Scientist: The target is an acyl carrier protein from Eubacteriales: MEEKNIEFHRDRVYDTLKNIFMQRFSIDIVQQEGKFLDKHLLGWDIGLSARDLLYLYFDIEKEFGVTIPEDDIAEGKFTTFNNIVEMLCNIFEKSSKEAV

The starting nanobody, numbered sequentially along its chain: EVQLQASGGGLVQAGGSLRLSCAASGRTSDLGVMAWFRQAPGKEREFVTAINLRGGLTSYTDSVKGRFTISRDNAKNTVYLEMNSLKPEDTAVYYCATDRLGGGLSGRPVEEYDYWGQGTQVTVSS

Folding the sequences together gives this model.
Amino acid sequence: MEEKNIEFHRDRVYDTLKNIFMQRFSIDIVQQEGKFLDKHLLGWDIGLSARDLLYLYFDIEKEFGVTIPEDDIAEGKFTTFNNIVEMLCNIFEKSSKEAV
Amino acid sequence: EVQLQASGGGLVQAGGSLRLSCAASGRTSDLGVMAWFRQAPGKEREFVTAINLRGGLTSYTDSVKGRFTISRDNAKNTVYLEMNSLKPEDTAVYYCATDRLGGGLSGRPVEEYDYWGQGTQVTVSS
Repeated sequence: MEEKNIEFHRDRVYDTLKNIFMQRFSIDIVQQEGKFLDKHLLGWDIGLSARDLLYLYFDIEKEFGVTIPEDDIAEGKFTTFNNIVEMLCNIFEKSSKEAV
Repeated sequence: EVQLQASGGGLVQAGGSLRLSCAASGRTSDLGVMAWFRQAPGKEREFVTAINLRGGLTSYTDSVKGRFTISRDNAKNTVYLEMNSLKPEDTAVYYCATDRLGGGLSGRPVEEYDYWGQGTQVTVSS
């Protein structure tokens, strides 16, 4: 796997997560010049429910082929679109470097 | 309580445009979401679009993306559905619906909306 590129992985994570929101919730989450990307998903501006986040969690694990660490959930990384992107990028970066 | 009045329907040729309105009255200050559903003859009521009334986040079913635009005027307690490039498949009775709280923007089932307007007919002729 000599072709790993952190920018490619970030762009792919971003686009895949955007598509999950469109498929699951019918929401283009990047609308209005990204106004919602740092809003809490459970907050009034977005208004997802706890059940919605559970669906999102399973969709993410399925589409990305990852297991989200319990510590990342406990540290509040599963709260905004941008936080989830960062969480996933760190998971992928950690996986690629653990070959040492 | 809340009452919703949907209006603006009519007959239009394919490729045409219509603008629907949904005016809310009564206790409206804590409404969180406004949605449009539609029901064609012999079919179940289906989600079309919704808007979060606080932050303005919108959602659209795939078949209307790029053709329909939902917007709001909170001062008038009214949302609008601008429908462009209309197709015969868009023929249906259009209903607006609302719920208190800020949730429910996803394509949620009809049971999750507490208040419904009477429908307005949209007919798109070929």

Colleague: Every structure and outcome here is a computed prediction, with no lab measurement behind it.

Scientist: The first step is G to F at position 56, in the binder's CDR2. The glycine's backbone hydrogen-bonds to target Q32. What happens?

Colleague: Computed binding goes down sharply, and no reliable pose emerges. The loop may need glycine's flexibility here, or lack room for a ring.

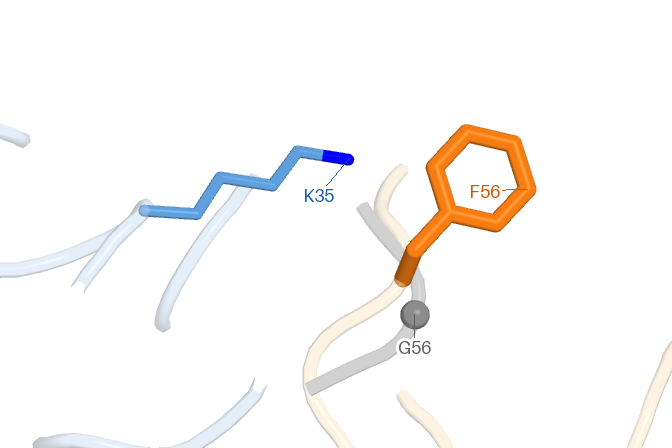
G to F at position 56 near target K35, with the old side chain gray, the new one orange and target residues blue. The close-ups each come from a single predicted structure, whose polar contacts are dashed; some don't hold up in repeat predictions, and the text doesn't count them.

Scientist: What about N to D at position 52? This CDR2 asparagine hydrogen-bonds to the backbone of target W44.

Colleague: That is computed to be strongly unfavorable, and the binder's placement becomes uncertain. Aspartate probably cannot replace the amide as a hydrogen-bond donor, and it brings negative charge near target D45.

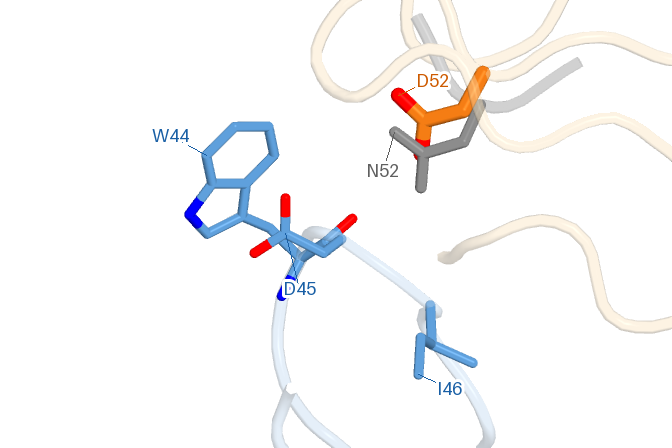
N to D at position 52, with target W44, D45 and I46.

Scientist: In CDR3, G103 only grazes target G47. How does G to A at position 103 fare?

Colleague: Computed binding holds steady, so the starting design remains the incumbent. Alanine grazes G47 too, its methyl apparently finding little to do.

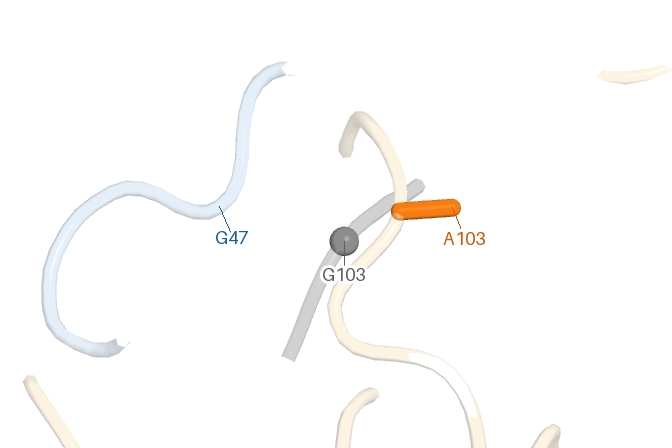
G to A at position 103, with target G47.

Scientist: Next is L to R at position 57, in CDR2. The leucine rests against target I27, Q31, F36 and I46.

Colleague: The modelled interface deteriorates badly, leaving no trustworthy pose. That patch is mostly hydrophobic, and burying a charge there is likely costly.

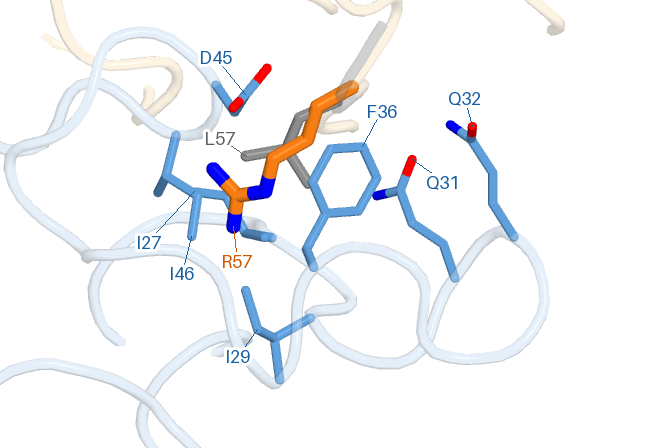
L to R at position 57, overlaid on the earlier pose, with target residues including I27, Q31, F36 and I46.

Scientist: And G to E at position 103, the glycine that brushes target G47?

Colleague: The modelled interface is about as good as before. Glutamate still just brushes G47, suggesting its charge stays exposed. Binder N52 adds a hydrogen bond to target D45's backbone, without evident benefit.

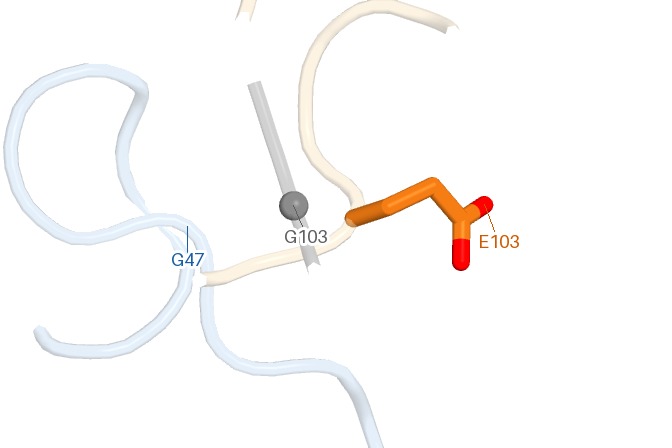
G to E at position 103, with target G47.

Scientist: Take G to M at position 107, where CDR3 lightly touches target F25.

Colleague: That is computed to be neutral. Methionine lies against target S26 and binder N52 bonds to target D45's backbone, while binder S59 loses target I27. These shifts may cancel.

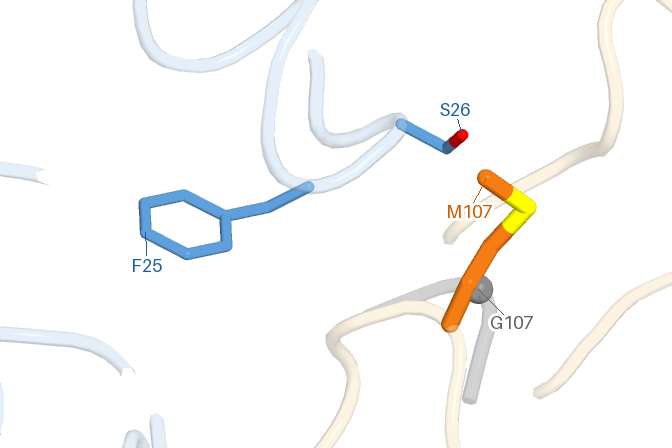
G to M at position 107, with target F25 and S26.

Scientist: What does N to L at position 52 do, given the asparagine's bond to target W44's backbone?

Colleague: Computed binding goes down. Leucine contacts target I46, and binder S59 trades its packing on target S26 and I27 for a hydrogen bond to S26's backbone. Hydrophobic contact seems a poor replacement for the amide's bond.

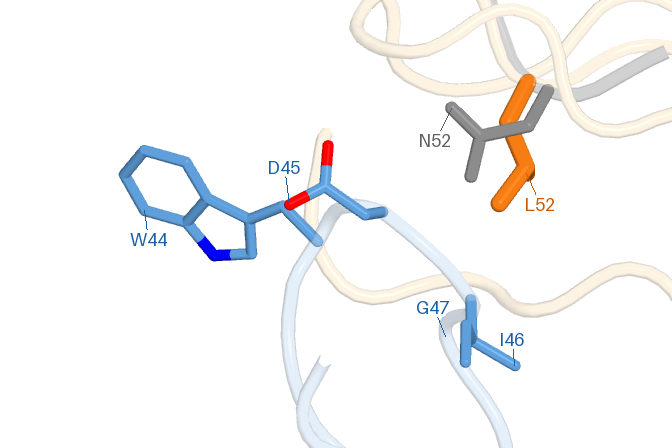
N to L at position 52, with target W44, D45, I46 and G47.

Scientist: And N to Y at position 52, replacing that same link to target W44?

Colleague: The modelled interface deteriorates severely, with no dependable pose. Taken with aspartate and leucine, this suggests the site needs a compact, neutral hydrogen-bond donor.

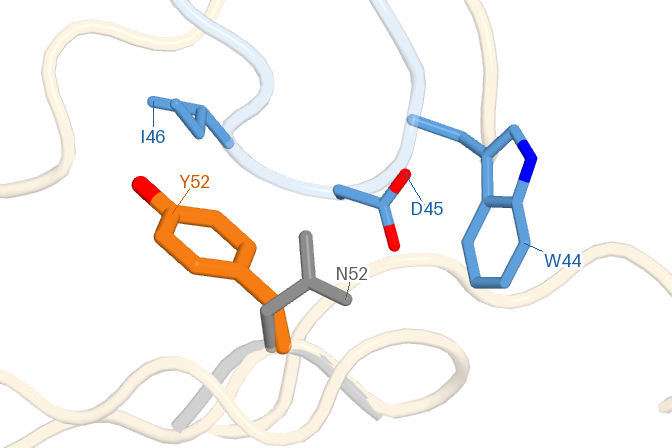
N to Y at position 52, with target W44, D45 and I46.

Scientist: This step pairs G to D at position 55 with R to G at position 108. In CDR2, G55's backbone bonds to target K35; in CDR3, R108 forms a salt bridge with target D52.

Colleague: The pair is computed to be highly unfavorable, and the pose is unresolved. The aspartate might repel target D45, and glycine cannot form the salt bridge, but their effects can't be separated.

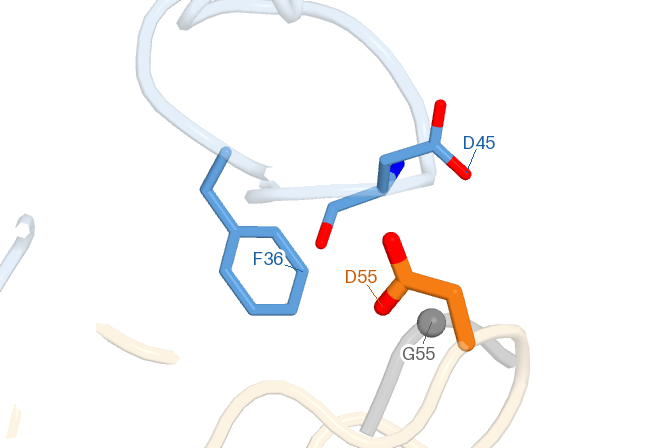
G to D at position 55, with target F36 and D45.

Scientist: How about L to R at position 101, a CDR3 residue with no consistent target contact?

Colleague: Computed binding is essentially unchanged. Arginine makes no lasting contact either, which probably explains the tolerance. Binder N52 gains packing and a hydrogen bond with target D45.

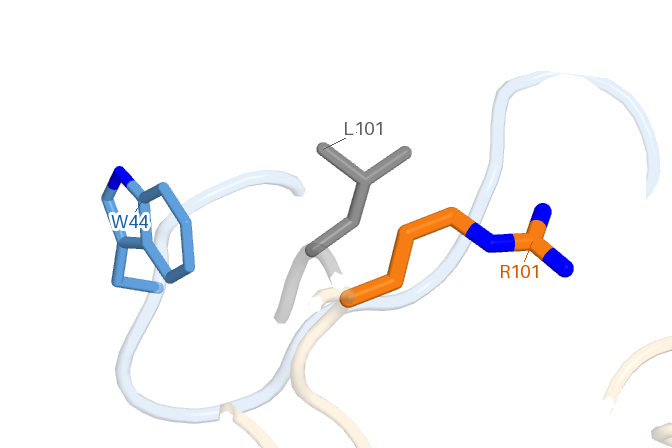
L to R at position 101, with target W44.

Scientist: Now G to S at position 55, where the backbone bonds to target K35.

Colleague: Computed binding goes up, making this the incumbent. Serine keeps that bond, nestles against target F36 and D45, and hydrogen-bonds to D45's backbone, as binder N52 now does. A small, neutral polar side chain seems to fit the gap.

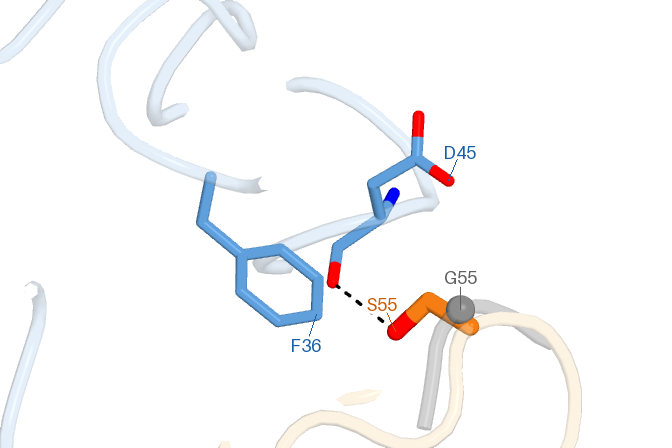
G to S at position 55, with target F36 and D45.

Scientist: Consider L to Y at position 105 with G to N at position 107, both in CDR3. The leucine contacts target I27, and the glycine skims target F25.

Colleague: The modelled interface improves, and both substitutions join the incumbent. Y105 lies against target F25, I27, L48 and D52, hydrogen-bonds to D52, and pairs backbones with target I46. N107 touches and hydrogen-bonds to target S26. Binder R108 loses its salt bridge, and binder N52 its bond to target D45. Tyrosine plausibly suits a hydrophobic patch with an acidic rim, though the credit belongs to the pair.

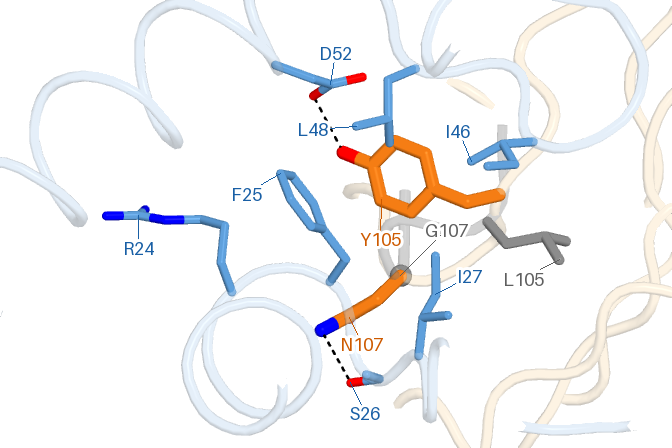
L to Y at position 105 and G to N at position 107, with target residues including F25, S26, I27, L48 and D52.

Scientist: What of S to D at position 59? This CDR2 serine sits against target S26 and I27.

Colleague: Computed binding goes down steeply. Aspartate only grazes target F25, S26 and I27, and binder N107 loses its hold on S26. A carboxylate is probably hard to accommodate beside those hydrophobic side chains.

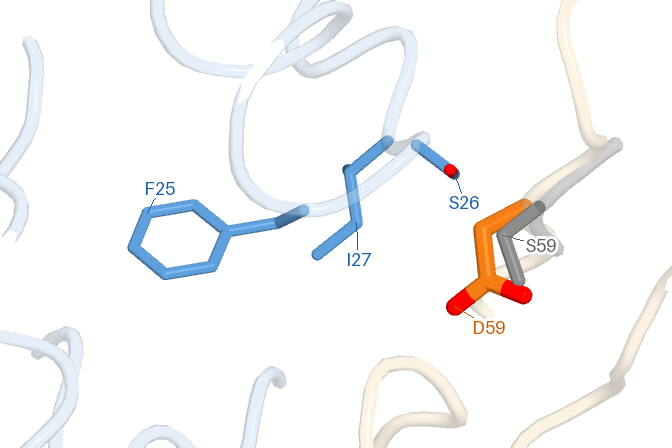
S to D at position 59, with target F25, S26 and I27.

Scientist: Then G to N at position 103, still in faint contact with target G47?

Colleague: It is computed to be neutral, so the incumbent stays. Asparagine finds no stable partner, and binder Y105 loses its contacts with target F25, I27 and I46. The contacts don't explain why that costs so little.

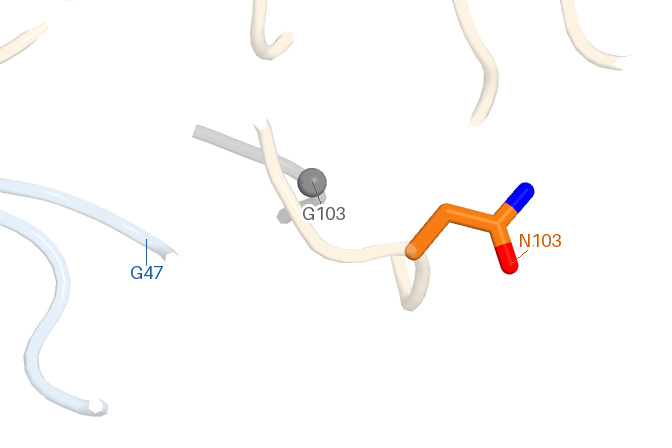
G to N at position 103, with target G47.

Scientist: Suppose we combine L to I at position 57 with N to L at position 107. L57 contacts target I27, Q31, F36 and I46, while N107 touches and bonds to target S26.

Colleague: The modelled interface deteriorates greatly. I57 loses Q31, L107 lies against target F25 and S26 without the hydrogen bond, and binder Y105 loses F25. Isoleucine's different branching or the missing amide could be responsible.

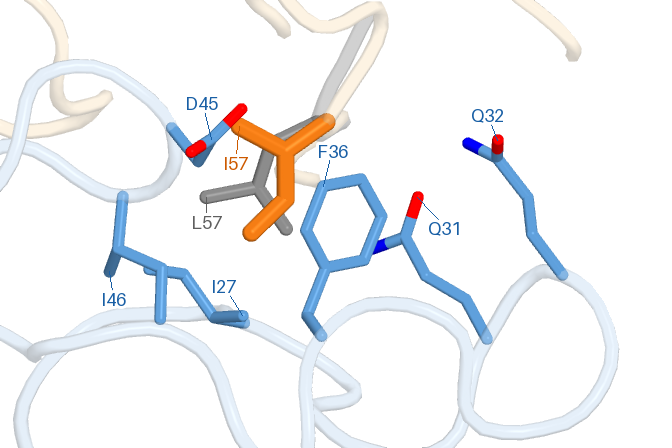
L to I at position 57, with target residues including I27, Q31, F36 and I46.

Scientist: And L to I at position 57 with Y to L at position 105? L57 has those same partners, and Y105 contacts target F25, I27, I46, L48 and D52.

Colleague: This is computed to be very unfavorable. I57 keeps only target F36 and I46, L105 merely brushes target F25, I27 and G47, and binder S55 loses F36. Both steps with I57 fare poorly, which casts suspicion on it, but neither isolates it.

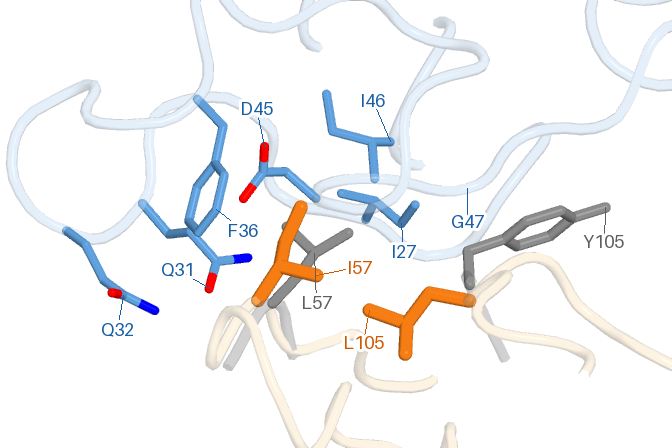
L to I at position 57 and Y to L at position 105, with target residues including I27, Q31, F36, I46 and G47.

Scientist: Over in CDR1, what about G to A at position 32, which has no persistent target contact?

Colleague: Computed binding goes up, and this becomes the incumbent. Alanine makes no steady contact either. Binder N52 regains target D45's backbone, while binder G103 and S106 pair backbones with target G47 and F25, respectively. Binder S59's packing and N107's hydrogen bond with target S26 disappear, as does Y105's bond to target I46. Alanine may act indirectly by stiffening the loops, but the contacts don't establish that.

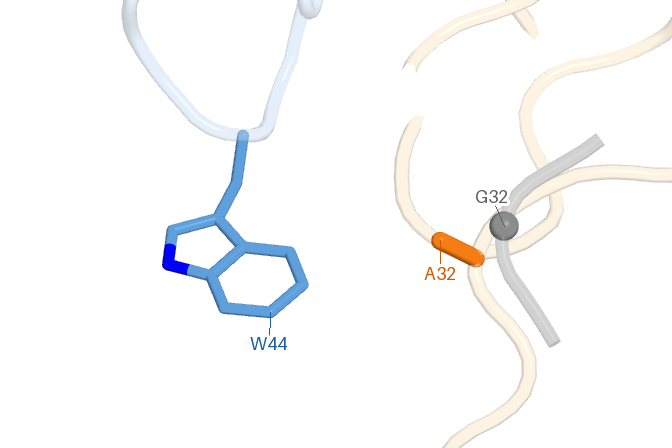
G to A at position 32, with target W44.

Scientist: Take G to N at position 104 with P to A at position 109, both in CDR3. The glycine skims target I27 and I46, and the proline rests on target R51.

Colleague: Computed binding goes down. N104 only brushes target G47, S49, R51 and D52, and A109 has no regular contact. Binder S59 regains target S26, but binder Y105 loses target D52, and binder S106 its backbone pairing with target F25. Either substitution might reshape the loop.

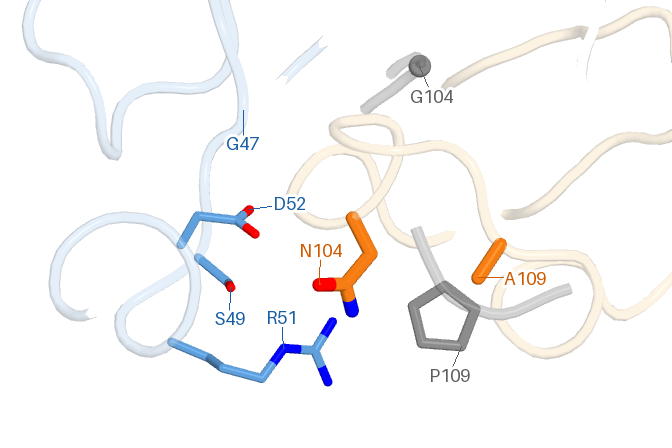
G to N at position 104 and P to A at position 109, with the earlier binder overlaid on the new pose beside target G47, S49, R51 and D52.

Scientist: Which design is best overall?

Colleague: The one carrying A32, S55, Y105 and N107. Its modelled interface is confidently placed and far better than the starting one.

Its sequence is: EVQLQASGGGLVQAGGSLRLSCAASGRTSDLAVMAWFRQAPGKEREFVTAINLRSGLTSYTDSVKGRFTISRDNAKNTVYLEMNSLKPEDTAVYYCATDRLGGGYSNRPVEEYDYWGQGTQVTVSS

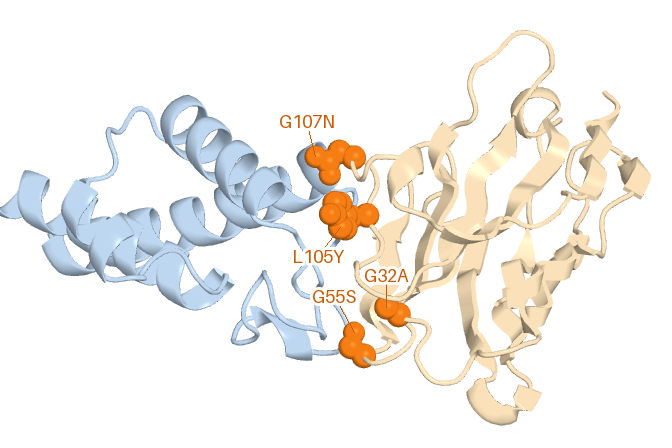
The whole final complex, with the target pale blue, the binder pale orange and side chains that differ from the start as orange spheres.

Scientist: So what does this target want from a binder?

Colleague: The predictions favor a closely fitting CDR2. That means asparagine at 52 and serine at 55 bonding to the target's backbone around W44 and D45, glycine at 56, leucine at 57 on the target's I27, F36 and I46 patch, and a small neutral serine at 59.

In CDR3, they favor tyrosine at 105, spanning hydrophobic residues and reaching target D52, together with asparagine at 107 beside target F25. Binder S106 bonds to target F25 and S26, while binder P109 and E112 meet target R51 through packing and a salt bridge. Alanine at 32 helps without steady contact, and positions 101 and 103 tolerate the substitutions tried.

They argue against aromatic bulk at 52 or 56, leucine at 52, aspartate at 52 or 59, and arginine at 57. With less certainty, since these changes come in pairs, they also discourage aspartate at 55, isoleucine at 57, and replacing the binder's G104 and P109.